The target is aminoglycoside N(6')-acetyltransferase type 1 from *Acidipropionibacterium*, possibly one domain of it, and the binder is a 64-residue minibinder.

Target sequence: MTMRAAGPADLDRVMGVELESFGDWSKGRRTAWSPTAWQADLDAAAESRAVTGRLVLIEVDDDRALGVADFHHVAETCDLDRIMVLPAARGAGLAGDLLESGMRWAAGRGARRMILETHDENVAALRLYRSHGFTTISRRPGYYGPGRDALVMSAPLPAGEPASPEGPARTEENHV
Starting binder: MENYTQEDLKQVAGRFIRKLQKFIKNGMAESLPTEEEVKIIKKYGKDKKQVKKLIKLYEEEKKK

The binder's first helix lay along a strand-rich face of the target. Acids D79, D81 and E117 lined part of that face, with I115, I137 and V152 offering greasy surface nearby. R139 and R140 added positive charge, and W33 stood at the edge in a loop. In the starting design, the binder's R15 paired with all three acids, R18 with D79, K19 with E117 and K22 with D41.

Everything here about structure and binding was computed; nothing was measured. Each candidate was built on the parent, the best design so far, and replaced it only if predicted to be better. Pause after each set of substitutions and guess.

## Candidate 1

The substitutions were Y4F + D8E + L20I + S31G. In the binder's opening loop, Y4 lay on the target's T136, I137 and S138. D8, early in helix 1, touched I137. L20 in helix 1 and S31 in the next loop had no steady contact.

Once Y4F + D8E + L20I + S31G was made, the binder was predicted to grip the target more tightly than the parent did. F4 and E8 kept their contacts, I20 still had none, and G31's backbone now hydrogen-bonded to R140 and Y143. Glycine's lack of a side chain may have let the loop come close, though four changes share the credit. All four were carried forward.

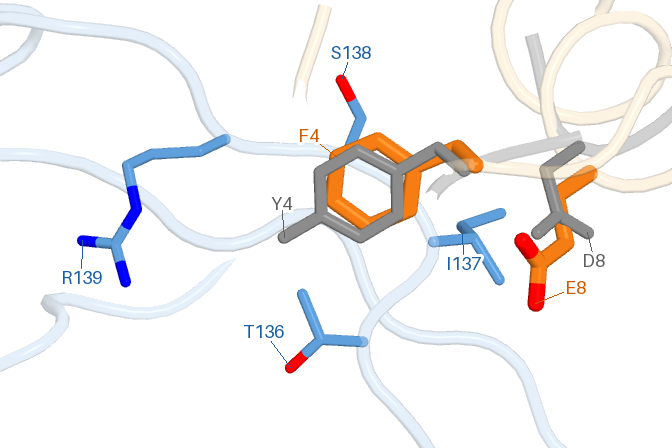
Y4F and D8E near the target's T136, I137, S138 and R139, with old side chains in gray, new ones in orange and target residues in blue. These views use one predicted model apiece and draw its polar contacts as dashes; some don't hold up in repeat predictions, and the text doesn't count them.

## Candidate 2

Next came M28V + E30D, both in the loop after helix 1. M28 packed against the target's W33 and A37. E30 packed on W33, hydrogen-bonded to it and formed a salt bridge with R82.

With M28V + E30D, predicted binding came out stronger than for the parent. V28 kept W33 but lost A37. D30 kept its bridge to R82, packed on T31 and hydrogen-bonded to Y143. Keeping the acid probably mattered, since it preserved the charge pair. Both substitutions joined the parent.

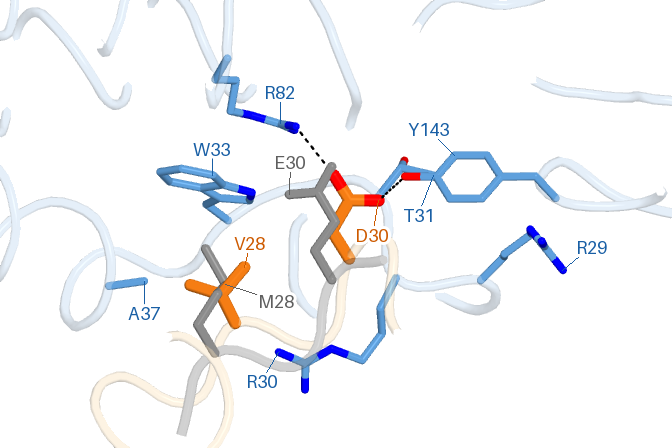
M28V and E30D beside the target's W33, A37, R82 and Y143.

## Candidate 3

This one changed four positions on helix 1, Q11I + V12S + R15K + K22R. Q11 packed on the target's R113 and I137 and hydrogen-bonded to S154. V12 covered I137 and S138. R15 paired with D79 and E117 and hydrogen-bonded to the backbone of L80 and I115, while K22 packed on W33 and paired with D41.

When Q11I + V12S + R15K + K22R was introduced, binding to the target was predicted to weaken. I11 gained I115 but lost S154, S12 made only light contact, and K15 paired with D79 and D81 but lost the backbone bonds. R22 behaved like K22. Small, polar serine probably covered I137 poorly, but the blame can't be divided. The parent stayed.

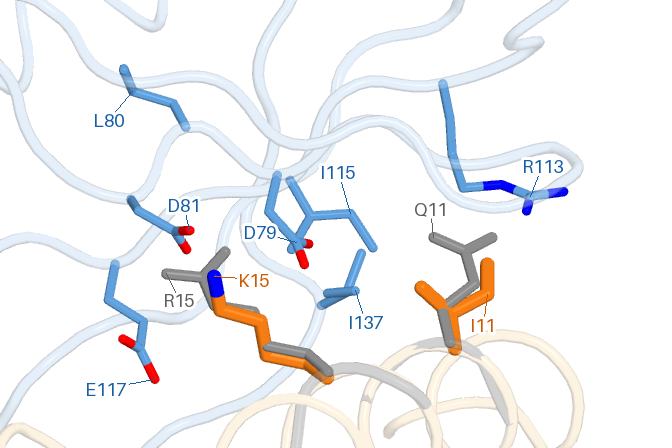
Q11I and R15K near the target's D79, R113, I115, E117 and I137.

## Candidate 4

Here the pair was E2K + E37L. In the opening loop, E2 formed a salt bridge with the target's R139. On helix 2, E37 did the same with R140.

Once E2K + E37L was made, the binder was predicted to grip the target far more loosely than the parent did. K2 had no lasting contact, and L37 merely packed on R140. Losing two acid–arginine pairs is the likely reason, with the shares unknown.

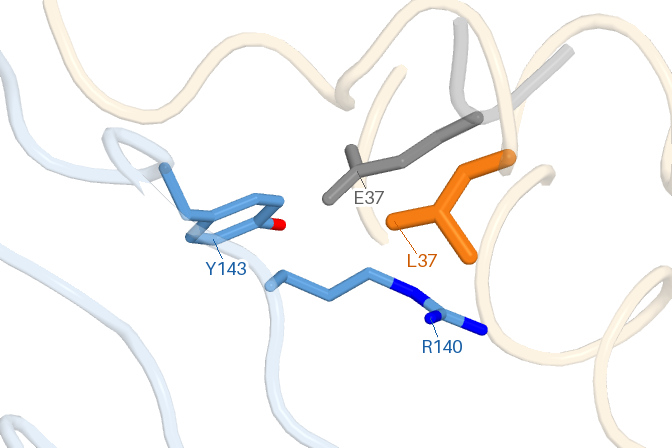
E37L beside the target's R140 and Y143.

## Candidate 5

The set was F4Y + F16H + G31Y + L32F. F4 still covered the target's T136, I137 and S138, and F16, on helix 1, packed on R140. In the loop, G31 and L32 each hydrogen-bonded to R140 through the backbone.

With F4Y + F16H + G31Y + L32F, predicted binding came out much weaker than for the parent. Y4 lost T136, and H16 stayed on R140. Y31 packed on R140 and Y143, F32 only brushed R140, and both backbone bonds vanished. Bulky rings at 31 and 32 may have disturbed the loop.

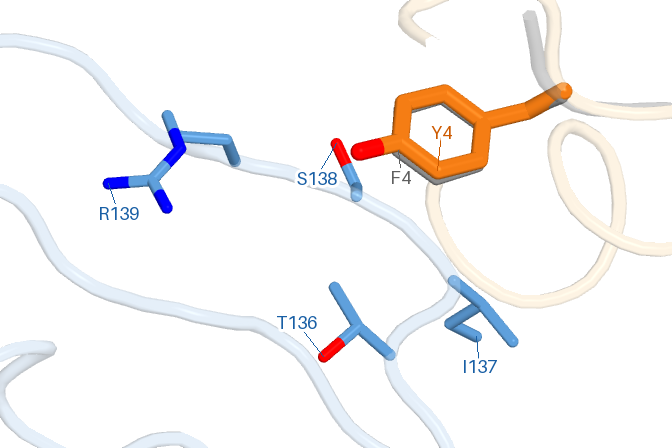
F4Y near the target's T136, I137, S138 and R139.

## Candidate 6

N26Q + E61K followed. N26, late in helix 1, lightly touched the target's A37, A40 and D41. E61, on helix 3, touched nothing steadily.

When N26Q + E61K was introduced, predicted binding stayed about the same. Q26 packed on A40 and hydrogen-bonded to D41 and the backbone of A37, presumably because glutamine is longer. The contacts don't explain why these bonds brought no gain. K61 remained free of the target, and neither change was kept.

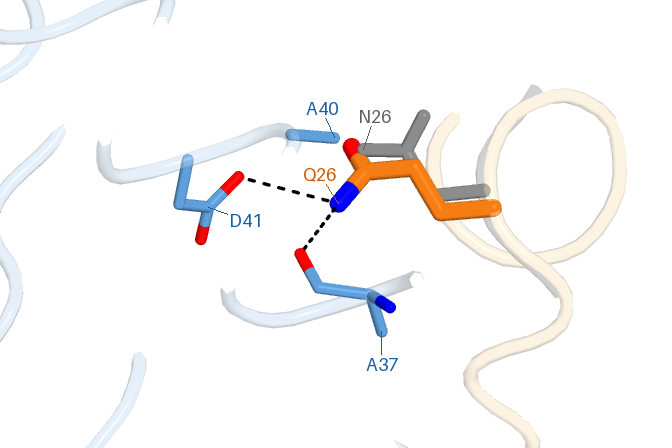
N26Q beside the target's A37, A40 and D41.

## Candidate 7

Now V12A + E37D. V12 sat on the target's I137 and S138, and E37 paired with R140.

Once V12A + E37D was made, the binder was predicted to grip the target far more loosely than the parent did. The pose shifted, A12 lost steady contact, and the binder's E8 and Q11 both left I137. D37 kept its salt bridge. Alanine was probably too small to hold the greasy patch, though E37D can't be cleared.

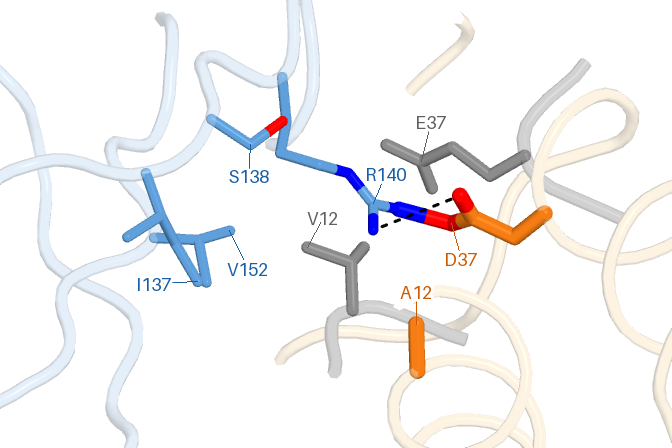
V12A and E37D near the target's I137, S138, R140 and V152.

## Candidate 8

The substitutions were L32E + E37L. L32 offered its backbone to the target's R140, and E37 paired with that same arginine.

With L32E + E37L, predicted binding came out much weaker than for the parent. E32 just grazed Y143, its backbone bond was gone, and D30 lost R82. L37 packed on R140, but an uncharged side chain couldn't replace the salt bridge, which probably contributed.

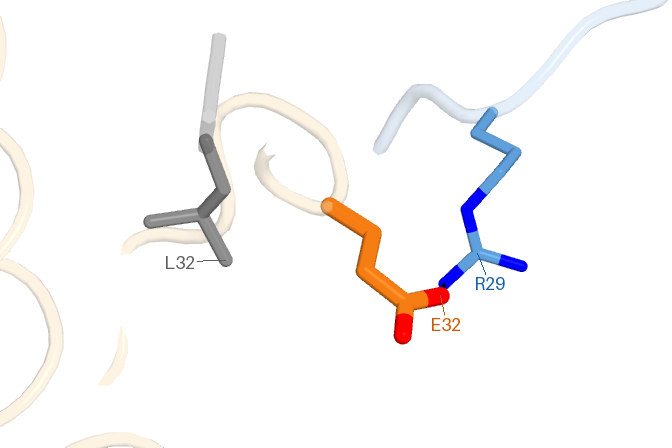
L32E near the target's R29, with the old binder laid onto the new pose.

## Candidate 9

This candidate carried E2Q + F16Y + A29G + L32I. E2 paired with the target's R139, F16 packed on R140, A29 lightly touched R30 from the loop, and L32's backbone bonded to R140.

When E2Q + F16Y + A29G + L32I was introduced, binding was predicted to weaken greatly. Q2 had no steady contact. Y16 kept R140 and added V152, G29 changed little, and I32 lost the backbone bond. Neutral glutamine couldn't form the charge pair with R139, one plausible cause among four changes.

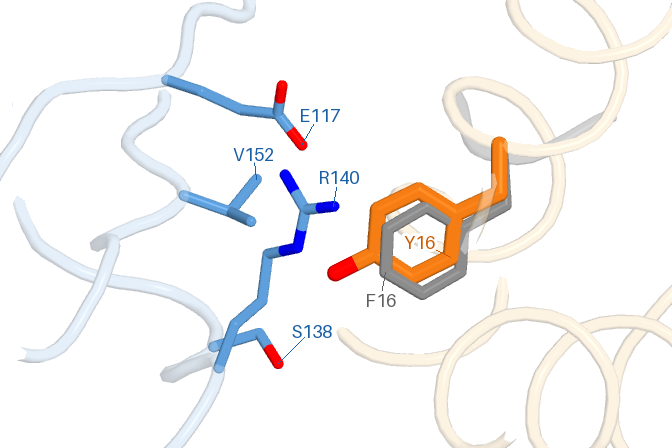
F16Y near the target's E117, S138, R140 and V152.

## Candidate 10

Here came E7A + R15E + N26K + L32Y. E7, on helix 1, had no steady contact. R15 paired with the target's D79 and E117, N26 skimmed A37, A40 and D41, and L32's backbone held R140.

Once E7A + R15E + N26K + L32Y was made, the binder was predicted to grip the target far more loosely than the parent did. The model gave no trustworthy pose, so there were no new contacts to read. E15 would bring negative charge toward an acidic patch, a likely problem.

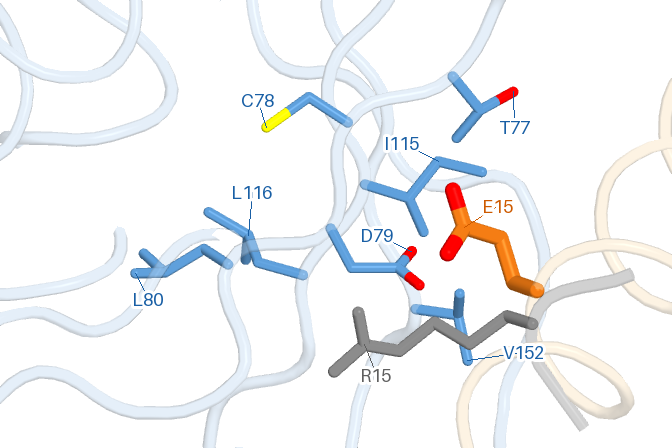
R15E near the target's D79, L80, I115 and L116, with the variant laid onto the earlier design's pose.

## Candidate 11

The set was F4V + F16W + K22L + E37T. F4 covered the target's T136, I137 and S138, and F16 packed on R140. K22 paired with D41, and E37 with R140.

With F4V + F16W + K22L + E37T, predicted binding came out much weaker than for the parent. Again no reliable placement emerged. L22 and T37 carry no charge, so two salt bridges were probably forfeited.

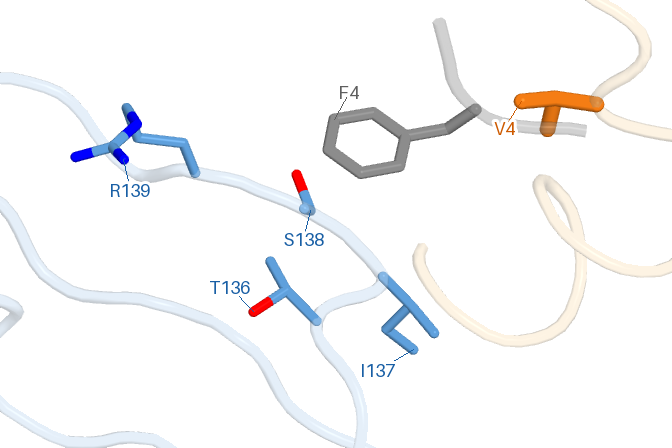
F4V near the target's T136, I137, S138 and R139, with the variant laid onto the earlier design's pose.

## Candidate 12

K19Q + K22E + L32Y + E37D was next. On helix 1, K19 paired with the target's E117 and K22 with D41. L32's backbone and E37's side chain both engaged R140.

When K19Q + K22E + L32Y + E37D was introduced, binding was predicted to weaken greatly. Q19 hydrogen-bonded to E117 and R140, Y32's backbone bonded to Y143 instead, and D37 kept its salt bridge. E22 paired with R54 but now faced D41, like charge against like, which may have hurt.

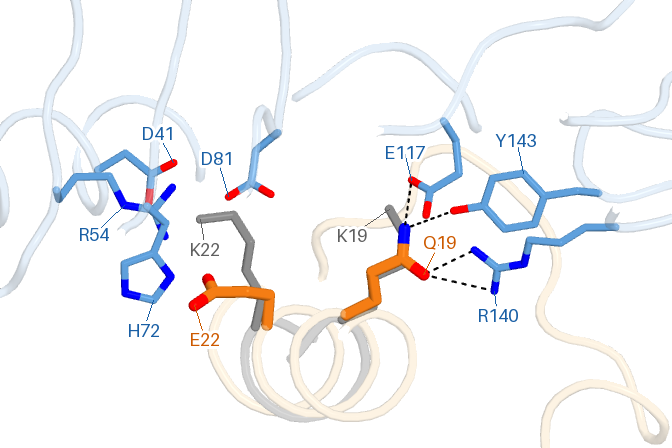
K19Q and K22E near the target's D41, R54, E117 and R140.

## Candidate 13

The four were R15H + F16L + R18G + E37P. R15 paired with the target's D79 and E117, and F16 packed on R140. R18, also on helix 1, packed on V74 and paired with D79, while E37 paired with R140.

Once R15H + F16L + R18G + E37P was made, the binder was predicted to grip the target far more loosely than the parent did. The modelled complex was too uncertain to interpret. Glycine and proline both tend to disrupt helices, so the binder's own fold may have suffered.

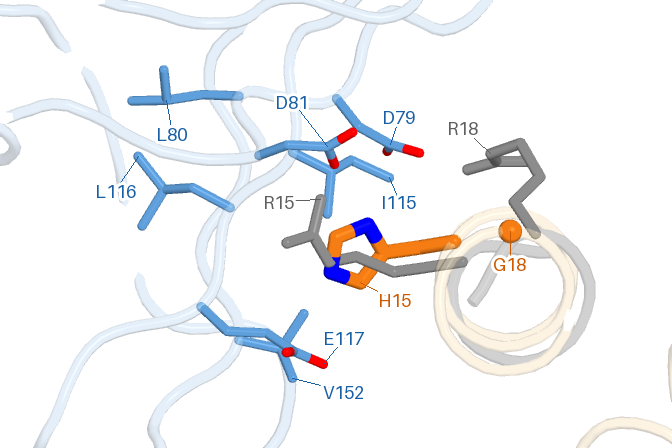
R15H and R18G near the target's D79, D81, I115 and E117.

## Candidate 14

Now V12A + K22R + G31S + I40E. V12 covered the target's I137 and S138, K22 paired with D41, and G31's backbone held R140. I40, on helix 2, had no steady contact.

With V12A + K22R + G31S + I40E, predicted binding came out much weaker than for the parent. A12 touched I137 and V152, R22 matched K22, and E40 gained a salt bridge with R140. But S31 and L32 lost their backbone bonds to R140, and Q11 lost I137 and S154. Those losses plausibly outweighed the new charge pair.

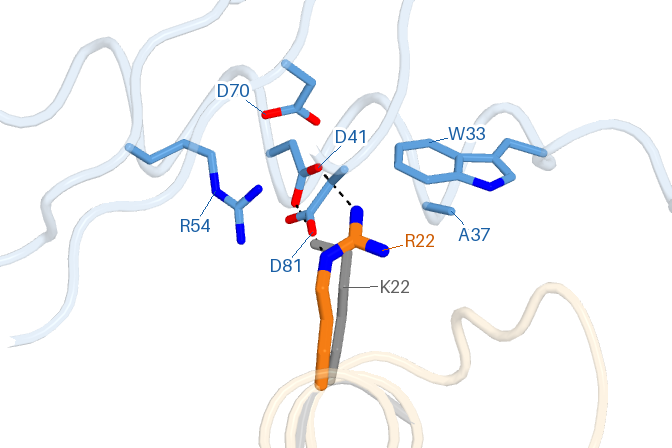
K22R near the target's W33, D41 and R54.

## Candidate 15

E7I + Q11A + K19M + E37L came next. E7 had no steady contact. Q11 packed on the target's R113 and I137 and bonded to S154, K19 paired with E117, and E37 with R140.

When E7I + Q11A + K19M + E37L was introduced, binding was predicted to weaken greatly. No dependable pose was found. M19 and L37 are uncharged, so their salt bridges would be lost, a likely but unproven cause.

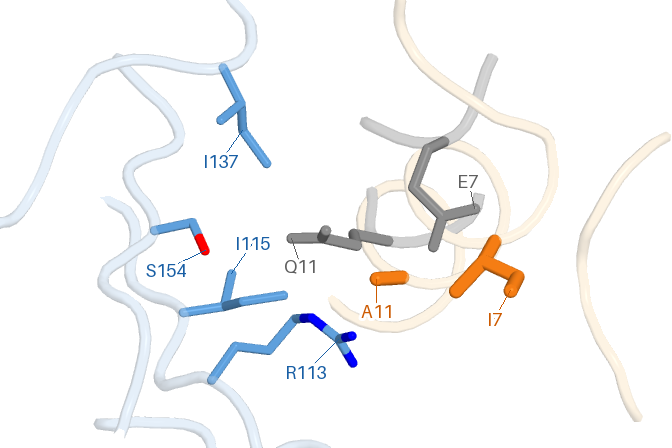
E7I and Q11A near the target's R113, I115, I137 and S154.

## Candidate 16

This set was E2D + R15I + L32A + E37M. E2 paired with the target's R139, R15 with D79 and E117, and E37 with R140, which L32's backbone also held.

Once E2D + R15I + L32A + E37M was made, the binder was predicted to grip the target far more loosely than the parent did. D2 and A32 lost steady contact, while M37 packed on R140. I15 still packed on D79, I115 and L116, but it couldn't pair with the acids, which probably hurt.

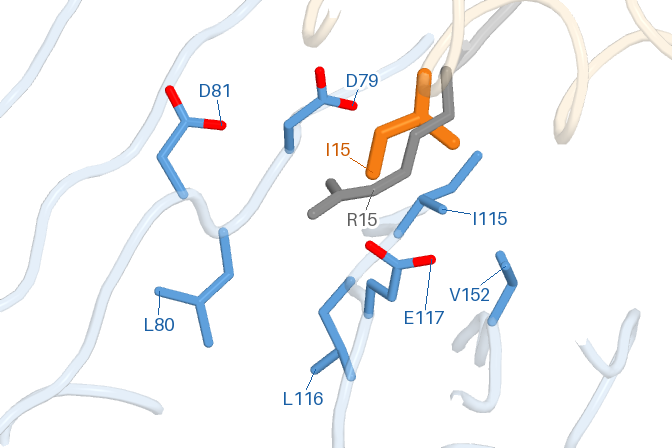
R15I near the target's D79, I115, L116 and E117.

## Candidate 17

The substitutions were E8M + Q11W + R15T + L32Q. E8 touched the target's I137, Q11 packed on R113 and I137, R15 paired with D79 and E117, and L32's backbone held R140.

With E8M + Q11W + R15T + L32Q, predicted binding came out much weaker than for the parent. The model couldn't place the binder with confidence. Short, uncharged threonine would leave the acids unpaired, a reasonable suspect among four.

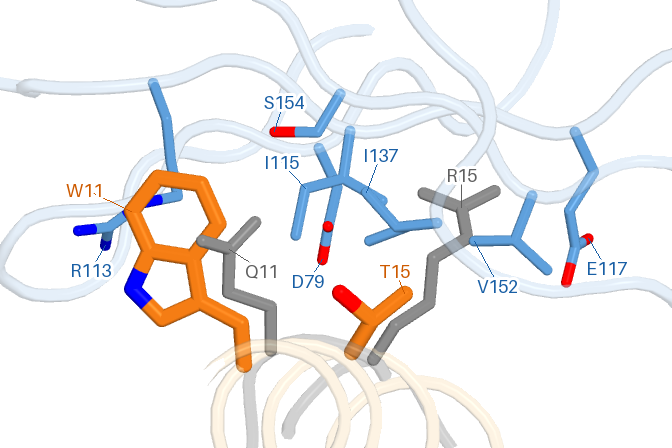
Q11W and R15T near the target's D79, R113, E117 and S154, with the variant laid onto the earlier design's pose.

## Candidate 18

Here the pair was R15Y + V51T. R15 paired with the target's D79 and E117 and packed on I115 and L116. V51, on helix 3, had no steady contact.

When R15Y + V51T was introduced, predicted binding stayed about the same. Y15 packed on I115, E117 and V152 and hydrogen-bonded to E117, while K19 switched its salt bridge from E117 to D81. T51 touched nothing steadily. Aromatic packing plus that hydrogen bond may have made up for the lost charge. The parent was kept.

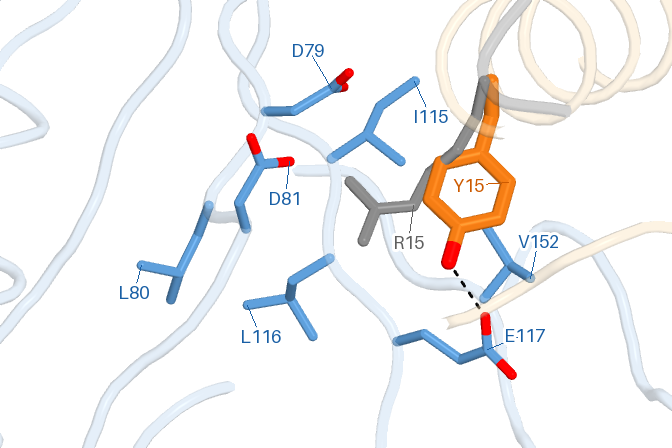
R15Y near the target's I115, E117 and V152.

## Candidate 19

Last came E7Q + K19L. E7 had no steady contact, and K19 paired with the target's E117, close to R140.

Once E7Q + K19L was made, the binder was predicted to grip the target far more loosely than the parent did. The pose shifted, L19 hardly met E117, and R15 lost its salt bridge there along with its backbone bonds. Leucine can't pair with an acid, so K19L is the stronger suspect; Q7, like E7, had no steady contact.

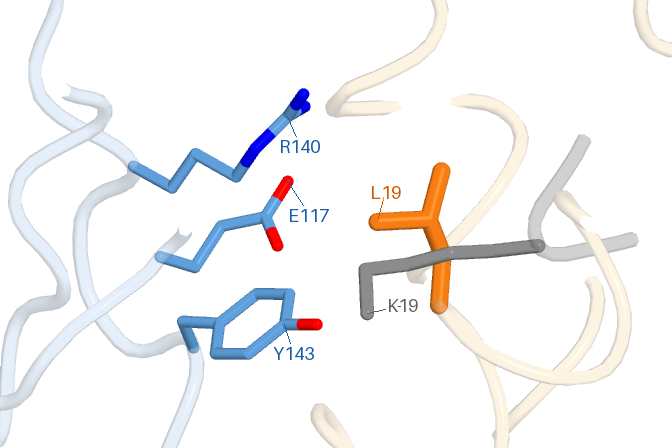
K19L near the target's E117, R140 and Y143.

## What the target wants

The best design overall was the parent set by candidate 2, carrying Y4F + D8E + L20I + M28V + E30D + S31G. It was predicted to bind far better than the start.

Final binder: MENFTQEELKQVAGRFIRKIQKFIKNGVADGLPTEEEVKIIKKYGKDKKQVKKLIKLYEEEKKK

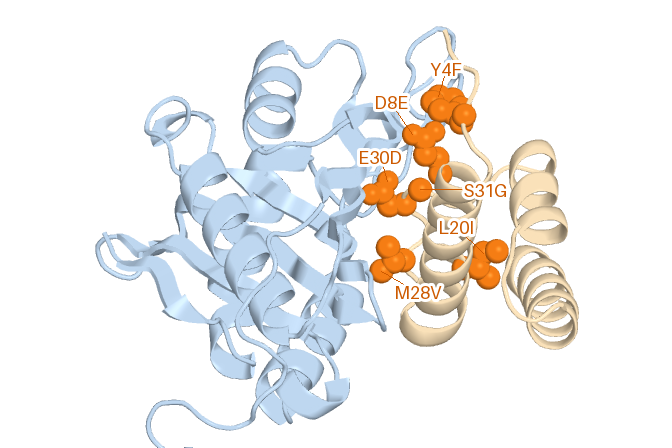
The whole final complex, with the target in pale blue, the binder in pale orange and the side chains that differ from the start as orange spheres.

The predictions favor a first helix that answers the target's acids with positive charge. K19 facing E117 looks important, since every candidate that replaced it fell far behind. K22 suits D41 and W33; arginine kept those contacts, but only in candidates that lost ground. Position 15 needs reach. Arginine serves D79 and E117, tyrosine was the one replacement predicted to hold level, and acidic, short or purely greasy choices came with large losses.

Around I137, the predictions favor F4 and V12, with Q11 beside them reaching S154. Shrinking V12 always accompanied weaker predicted binding. For the arginines, they favor glutamate at 2 for R139 and at 37 for R140. Aspartate at 37 kept the salt bridge, yet both candidates carrying it fell far behind.

In the loop, they favor V28 against W33, D30 near R82 and Y143, and a slim G31 that lets the backbone meet R140. L32 is best left alone, since every candidate that changed it did much worse. Most of these changes came in groups, so these are leanings, not proofs, until each is tried alone.